The target was sarcosine oxidase subunit gamma from an unclassified Mesorhizobium.

Target sequence: MEAGVSLTEIRNFDLVQVMARRGKAADMATAAKGRFGVAAPETPTAVGAADATLIWSGPDQFFVLSKGSKHSTEALAQAFASSASLSDQSHARVLISISGDKVRAMLAKLSSIDLHPDAFPVGAAAATSIDHTSVTLRRGNDRDGLAVFNLLVFATFAESLWHTMLDSAAEYGVVIGHSEEF

Starting minibinder: SMRPVFIQFEDGGRTYPFHLALDEREHDEVSDELRAFARADAADRDERRRAVRRLIALLRRIERRQEAAQ

Computed backbone of the complex, before any changes:
Amino acid sequence: MEAGVSLTEIRNFDLVQVMARRGKAADMATAAKGRFGVAAPETPTAVGAADATLIWSGPDQFFVLSKGSKHSTEALAQAFASSASLSDQSHARVLISISGDKVRAMLAKLSSIDLHPDAFPVGAAAATSIDHTSVTLRRGNDRDGLAVFNLLVFATFAESLWHTMLDSAAEYGVVIGHSEEF
Amino acid sequence: SMRPVFIQFEDGGRTYPFHLALDEREHDEVSDELRAFARADAADRDERRRAVRRLIALLRRIERRQEAAQ
């Protein structure tokens, strides 16, 4: 019988945090709409753009998650120069992919987010807490007919999060693979 | 107390399954080695090879311990 949960670390993504300067949240929102063609999230959600995902990261701030350097701090600097600070978070966060026919059951032990497909469909995202650690959770596309979720977590808490996830997955069984490219 | 787990890892297209009962210290040790295995750089074949060897050695040592206790 196969394990119910699969865990894989994802490498080589670009992640930039965009944080409004004091009094500039509206200007940042305008700049984001101009740059990405979509409104940046103002609630704990994520929004897809052509080559990036915009993920709420707190009041007046969001992540830009992308592949390659199209949305690096250097690439975004002009658009946000007067409205927001940019921080390269690509090496400060770990991205973990979690999948399997028991993935929702495992995650339900750890987070209060309603993960039912009606409430959290493909493309949804949310900020939540797992074991007192802030985590960004995203519902990715299915893989081999199985649900996939992605977690962003501070690198300094990634070891603790692995411990917690393995503990929570124990009754379902867990498969670990080598890291994958974004 | 001992906690049953089912752990698999994949390396080189091969799957290595283990049915273990872990105490808290062993859970920590296994978690650490699984993370080292998961993070081993694909471009650094020596690092990957070492991580796989350490993980297998650890899991088989625990297997032997629990079989001896049965």

All structures and binding effects described here, however reasonable they look, were computed rather than measured.

## Trial 1: Positions 3, 11 and 28

The binder swaps Arg3→Ile, Asp11→Pro and Asp28→Lys together had a strongly negative predicted effect. In the starting design, Arg3 on the first strand formed a salt bridge with target Asp167, while Asp11 and Asp28 hydrogen-bonded to target His178 and His163, respectively. The variant could not be placed reliably on the target, and no single swap could be blamed.

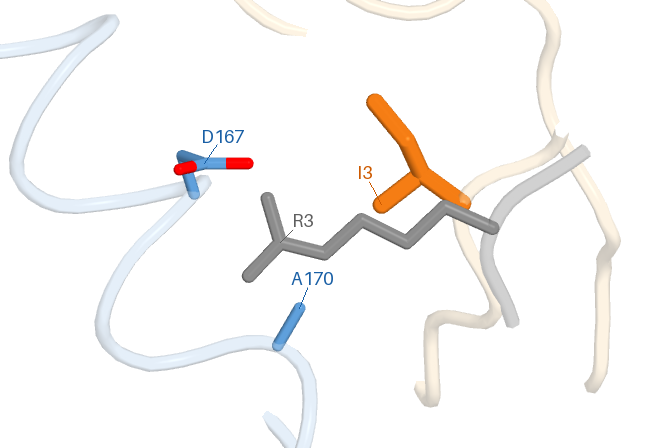
Arg3→Ile near target Asp167 and Ala170, with the old side chain gray, the new one orange and target residues blue. Throughout, dashed lines are the polar contacts of just the one model drawn; a bond that most other predictions lack is treated as absent in the text.

## Trial 2: Position 3

With Arg3→His alone, predicted affinity decreased. Arginine had reached both the carboxylate and the backbone of target Asp167, whereas histidine made no lasting contact. Shorter and mostly uncharged at neutral pH, it was probably a poor partner for this acidic site.

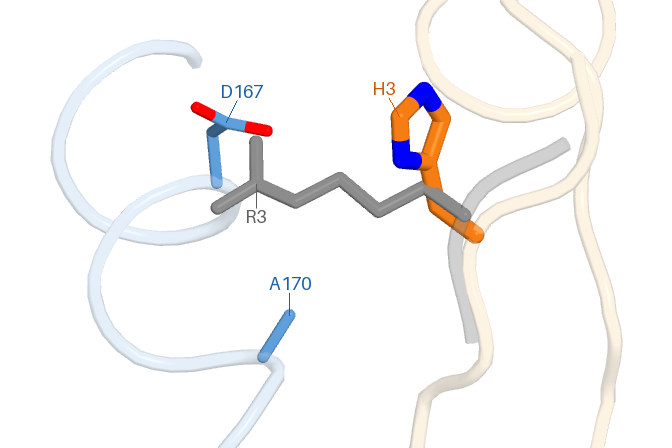
Arg3→His beside target Asp167 and Ala170.

## Trial 3: Position 27

His27→Glu left the ranking essentially unchanged and was not kept. The histidine, in the binder's first helix, had rested against target Asp167, and glutamate put a like charge there. A new hydrogen bond from binder Ser31 to target His163 may have offset that repulsion and some lost packing along the strand.

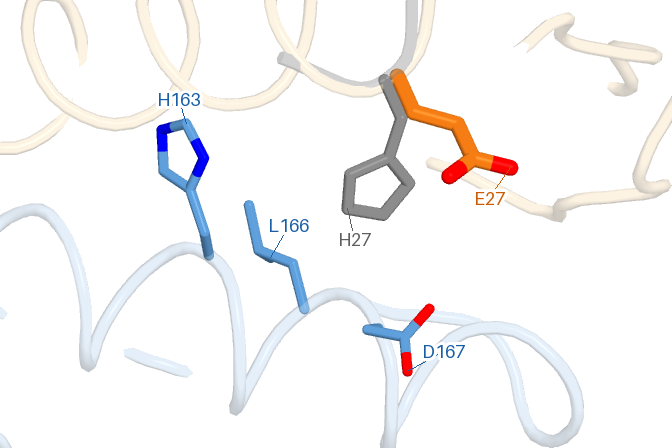
His27→Glu with target His163, Leu166 and Asp167.

## Trial 4: Positions 3, 40 and 48

A variant carrying Arg3→Phe, Ala40→Thr and Arg48→Tyr ranked far lower than the starting design. Phenylalanine could not form the salt bridge to target Asp167. Binder Ala40, in a loop, had only grazed the target, while Arg48 in the second helix had leaned on target His178. No dependable bound structure emerged to show what the new side chains did.

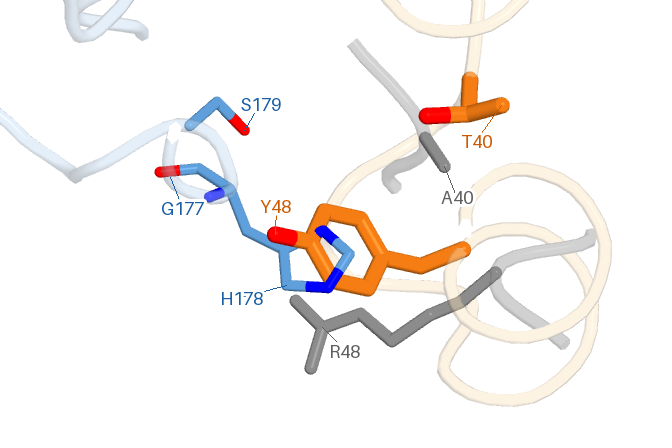
Arg48→Tyr and Ala40→Thr, overlaid on the earlier design's pose, near target Gly177, His178 and Ser179.

## Trial 5: Position 35

Arg35→Phe increased predicted affinity, and the variant became the current lead. From the first helix, arginine had formed a salt bridge with target Glu9 and lain against target Ala158, Glu159 and Trp162. Phenylalanine gave up the bridge but kept the packing, which suggested that a flat, nonpolar ring suited this patch better than a flexible, charged chain. Elsewhere, binder Arg48 gained a hydrogen bond to the backbone of target Ser179, while binder Asp41 lost its salt bridge to target Arg11.

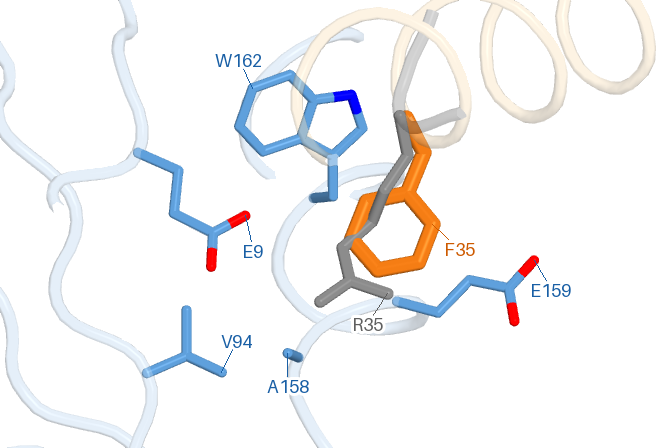
Arg35→Phe among target Glu9, Ala158, Glu159 and Trp162.

## Trial 6: Position 6

After Phe6→Tyr, the binder was predicted to bind more tightly, so the current lead now carried Tyr6 and Phe35. Both aromatic residues paired through their backbone with target Val174 and touched target Glu2 and Ala3, but tyrosine exchanged contact with target Gly173 for Met1. Its hydroxyl may have suited the partly polar surroundings of the target's N-terminus, although the contacts did not settle the reason.

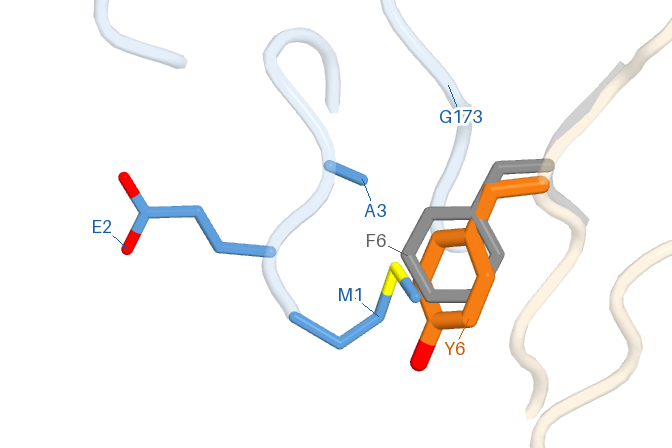
Phe6→Tyr beside target Met1, Glu2, Ala3 and Gly173.

## Trial 7: Position 48

The Arg48→Tyr variant was inferior to the current lead by the score. Tyrosine still lay against target His178 but lacked the hydrogen bond that arginine had made to it. Binder Asp11 also lost its hold on that histidine, so the swap probably disturbed a small polar network that ring packing could not replace.

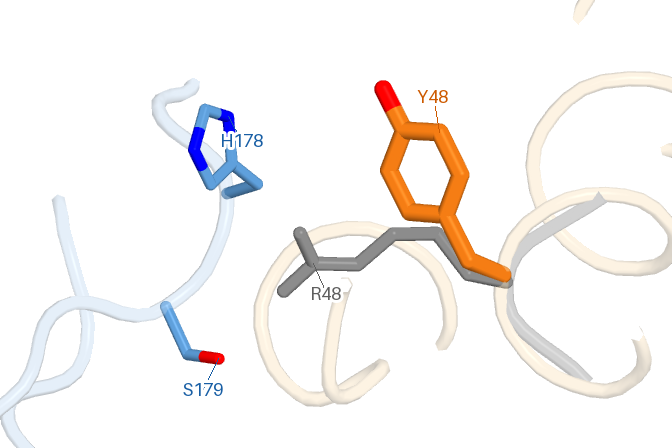
Arg48→Tyr next to target His178 and Ser179.

## Trial 8: Positions 3, 6 and 28

Combining Arg3→His, Tyr6→Phe and Asp28→Arg had a negative predicted effect. The salt bridge to target Asp167 disappeared, Phe6 regained contact with target Gly173, and Arg28 settled against target His163. His3 and Phe6 had each been the less favored residue in single comparisons, so they could plausibly account for the decline, leaving the effect of Arg28 unknown.

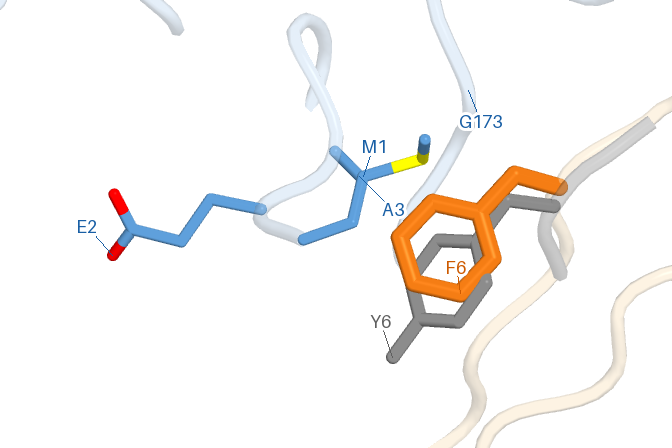
Tyr6→Phe with target Met1, Glu2, Ala3 and Gly173.

## Trial 9: Positions 3, 6 and 39

With Arg3→Ile, Tyr6→Pro and Arg39→Gln, predicted affinity decreased sharply. Removing the arginines cost the salt bridges from position 3 to target Asp167 and from position 39 to target Glu9. Pro6 retained a backbone hydrogen bond with target Val174, but proline lacks an amide hydrogen and generally fits strands poorly, which may have added to the loss.

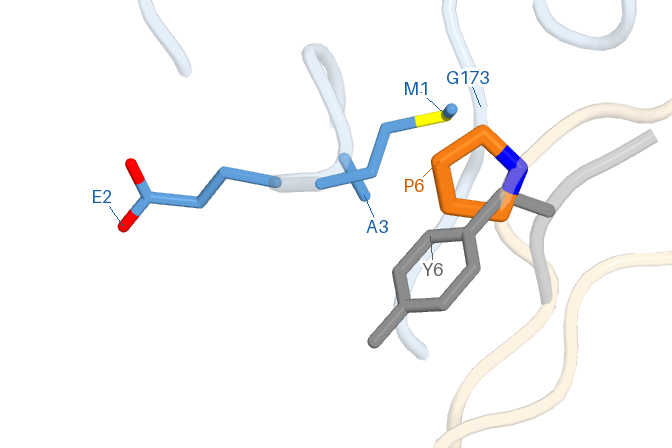
Tyr6→Pro near target Met1, Glu2, Ala3 and Gly173.

## Trial 10: Position 9

Phe9→Tyr ranked far lower than the current lead. Either ring only brushed target Ile176, and the changes elsewhere were mixed: new hydrogen bonds from binder Arg3 and Tyr6, but binder Asp41 close to the like-charged target Glu181. These contacts did not explain so large a drop. Possibly the hydroxyl was poorly accommodated within the binder's own fold.

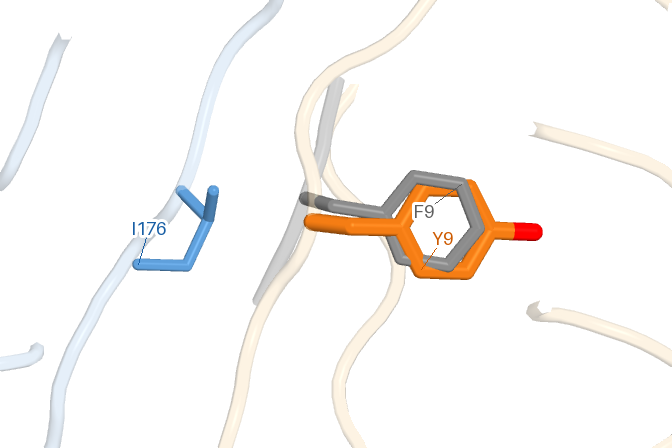
Phe9→Tyr beside target Ile176.

## Trial 11: Position 39

On its own, Arg39→Gln had a roughly neutral predicted effect and was not adopted. At this end of the first helix, glutamine lost the packing and salt bridge with target Glu9 but preserved the backbone hydrogen bond to target Arg11. It also removed a positive charge from beside that target arginine, so lost attraction and relieved repulsion may have balanced.

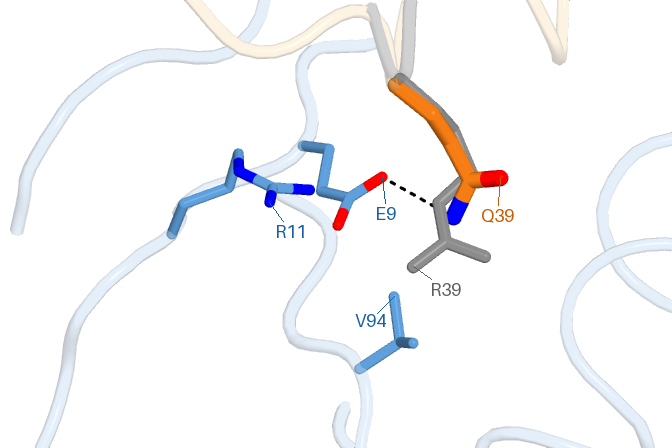
Arg39→Gln with target Glu9, Arg11 and Val94.

## Trial 12: Positions 35, 37 and 52

The binder with Phe35→Tyr, Phe37→Asn and Val52→Gln was predicted to bind much more weakly. Tyr35 kept the same packing partners, and Val52 in the second helix had had little target contact to lose. Phe37, however, had covered target Ile176, Gly177 and His178, a surface that the small, polar asparagine scarcely reached. That loss was a plausible cause, though it was not tested separately.

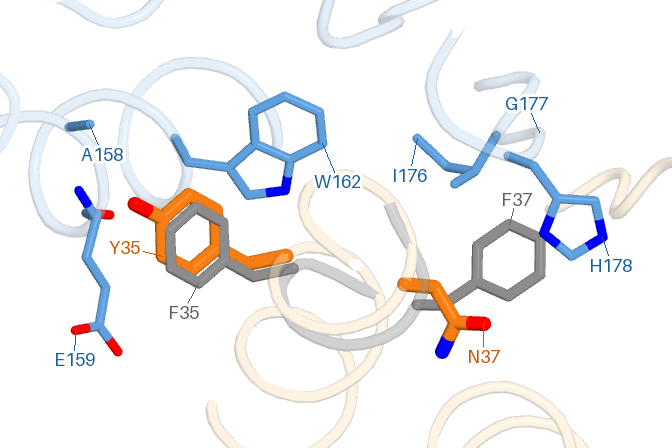
Phe35→Tyr and Phe37→Asn with target Ala158, Glu159, Trp162, Ile176, Gly177 and His178.

## Trial 13: Positions 8, 10 and 34

Gln8→Met, Glu10→Tyr and Leu34→Asn gave a design far inferior by the score. In the current lead, Gln8 had paired backbone to backbone with target Val174 and Ile176, and Glu10 with the latter. Binder Leu34 had nestled against target Leu166 and Ile176. Asparagine would be expected to suit that hydrophobic patch poorly, but without a trustworthy model of the complex the cause stayed open.

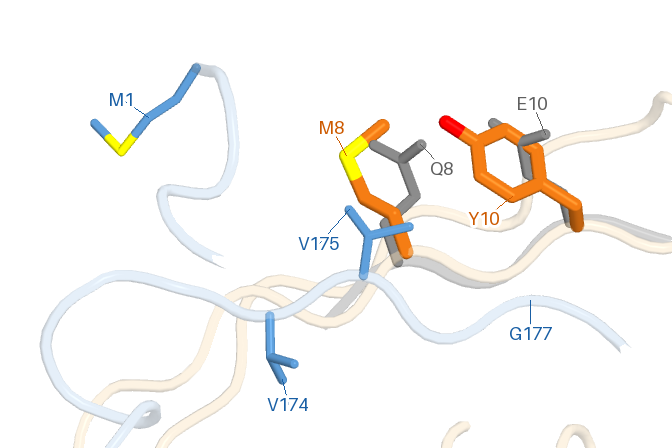
Gln8→Met and Glu10→Tyr near target Met1, Val174, Val175 and Gly177.

## Trial 14: Position 3

For Arg3→Asn, the predicted effect was negative. Like histidine, asparagine lost the salt bridge with target Asp167 and found no stable substitute. Polarity alone therefore seemed insufficient here without arginine's reach and positive charge.

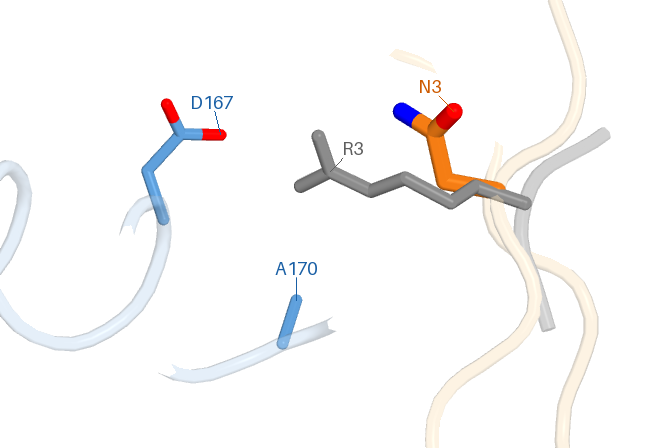
Arg3→Asn beside target Asp167 and Ala170.

## Trial 15: Position 39

Arg39→Tyr ranked about level with the current lead, which stayed in place. Tyrosine traded the salt bridge for packing against target Glu9, Val94 and Trp162, and the backbone hydrogen bond to target Arg11 persisted. Since arginine, glutamine and tyrosine fared alike, the backbone may have mattered more here than the side chain.

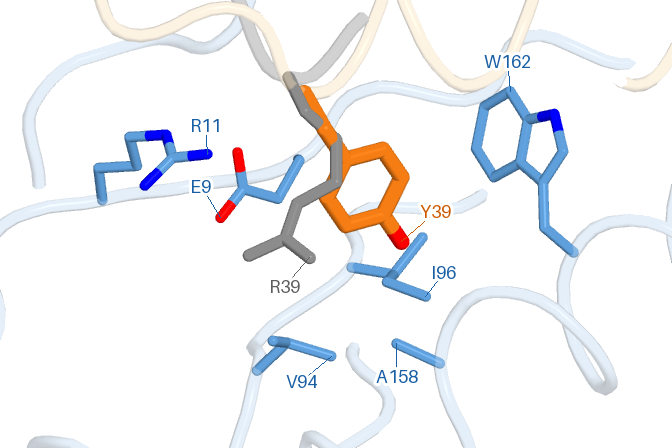
Arg39→Tyr among target Glu9, Arg11, Val94 and Trp162.

## Trial 16: Positions 8, 32 and 42

Together, Gln8→Glu, Asp32→Tyr and Ala42→Pro ranked higher, and all three swaps were kept. Glu8 maintained the strand pairing and the contact with target Val175. Asp32 had hydrogen-bonded to target His163 but sat near the negative charge of target Glu159, whereas the neutral Tyr32 packed against that glutamate. Binder Asp28 now supplied a hydrogen bond to the histidine.

Pro42 made only glancing contacts and may have stiffened its loop. Relief of charge repulsion was a reasonable explanation for the gain, but no individual swap could be credited.

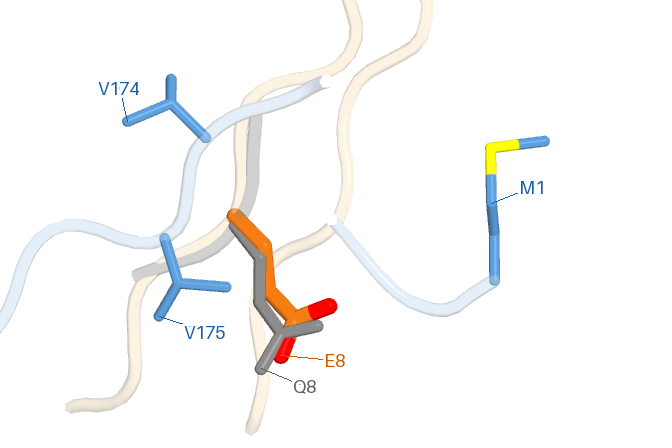
Gln8→Glu with target Met1, Val174 and Val175.

## What this target wanted

The best design carried Phe6→Tyr, Gln8→Glu, Asp32→Tyr, Arg35→Phe and Ala42→Pro. It ranked far higher than the start, and its interface was predicted with confidence.

Final sequence: SMRPVYIEFEDGGRTYPFHLALDEREHDEVSYELFAFARADPADRDERRRAVRRLIALLRRIERRQEAAQ

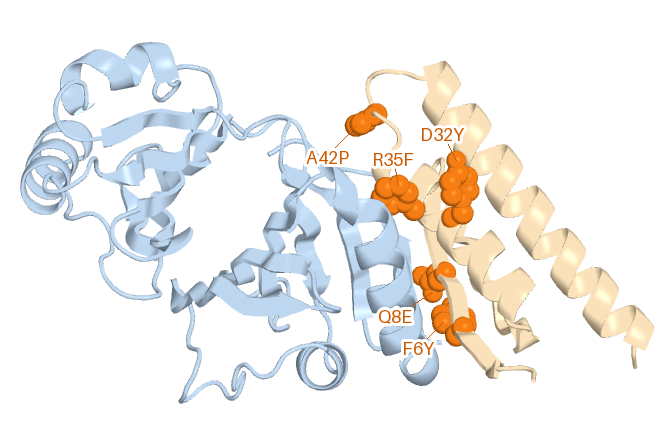
The whole final complex, with the target pale blue, the binder pale orange and side chains that differ from the start as orange spheres.

The predictions favored a binder strand paired, through positions 6 and 8, with the backbone of target Val174 and Ile176. Beside it, they favored a helix presenting large nonpolar side chains: Leu34 against target Leu166 and Ile176, Phe35 against target Ala158 and Trp162, and Phe37 across target Ile176 to His178. Among these helix residues, only Phe35 was supported by a single swap.

Around that core, the preferred binder residues were Arg3 for target Asp167, Arg48 for target His178 and Tyr6 for the target's N-terminus. A neutral aromatic at binder position 32 was a more tentative preference, and positions 27 and 39 tolerated the swaps tried. The predictions argued against replacing Arg3, against tyrosine at binder position 9 or 48 and, from combined swaps only, against proline in the pairing strand or small polar residues at positions 34 and 37.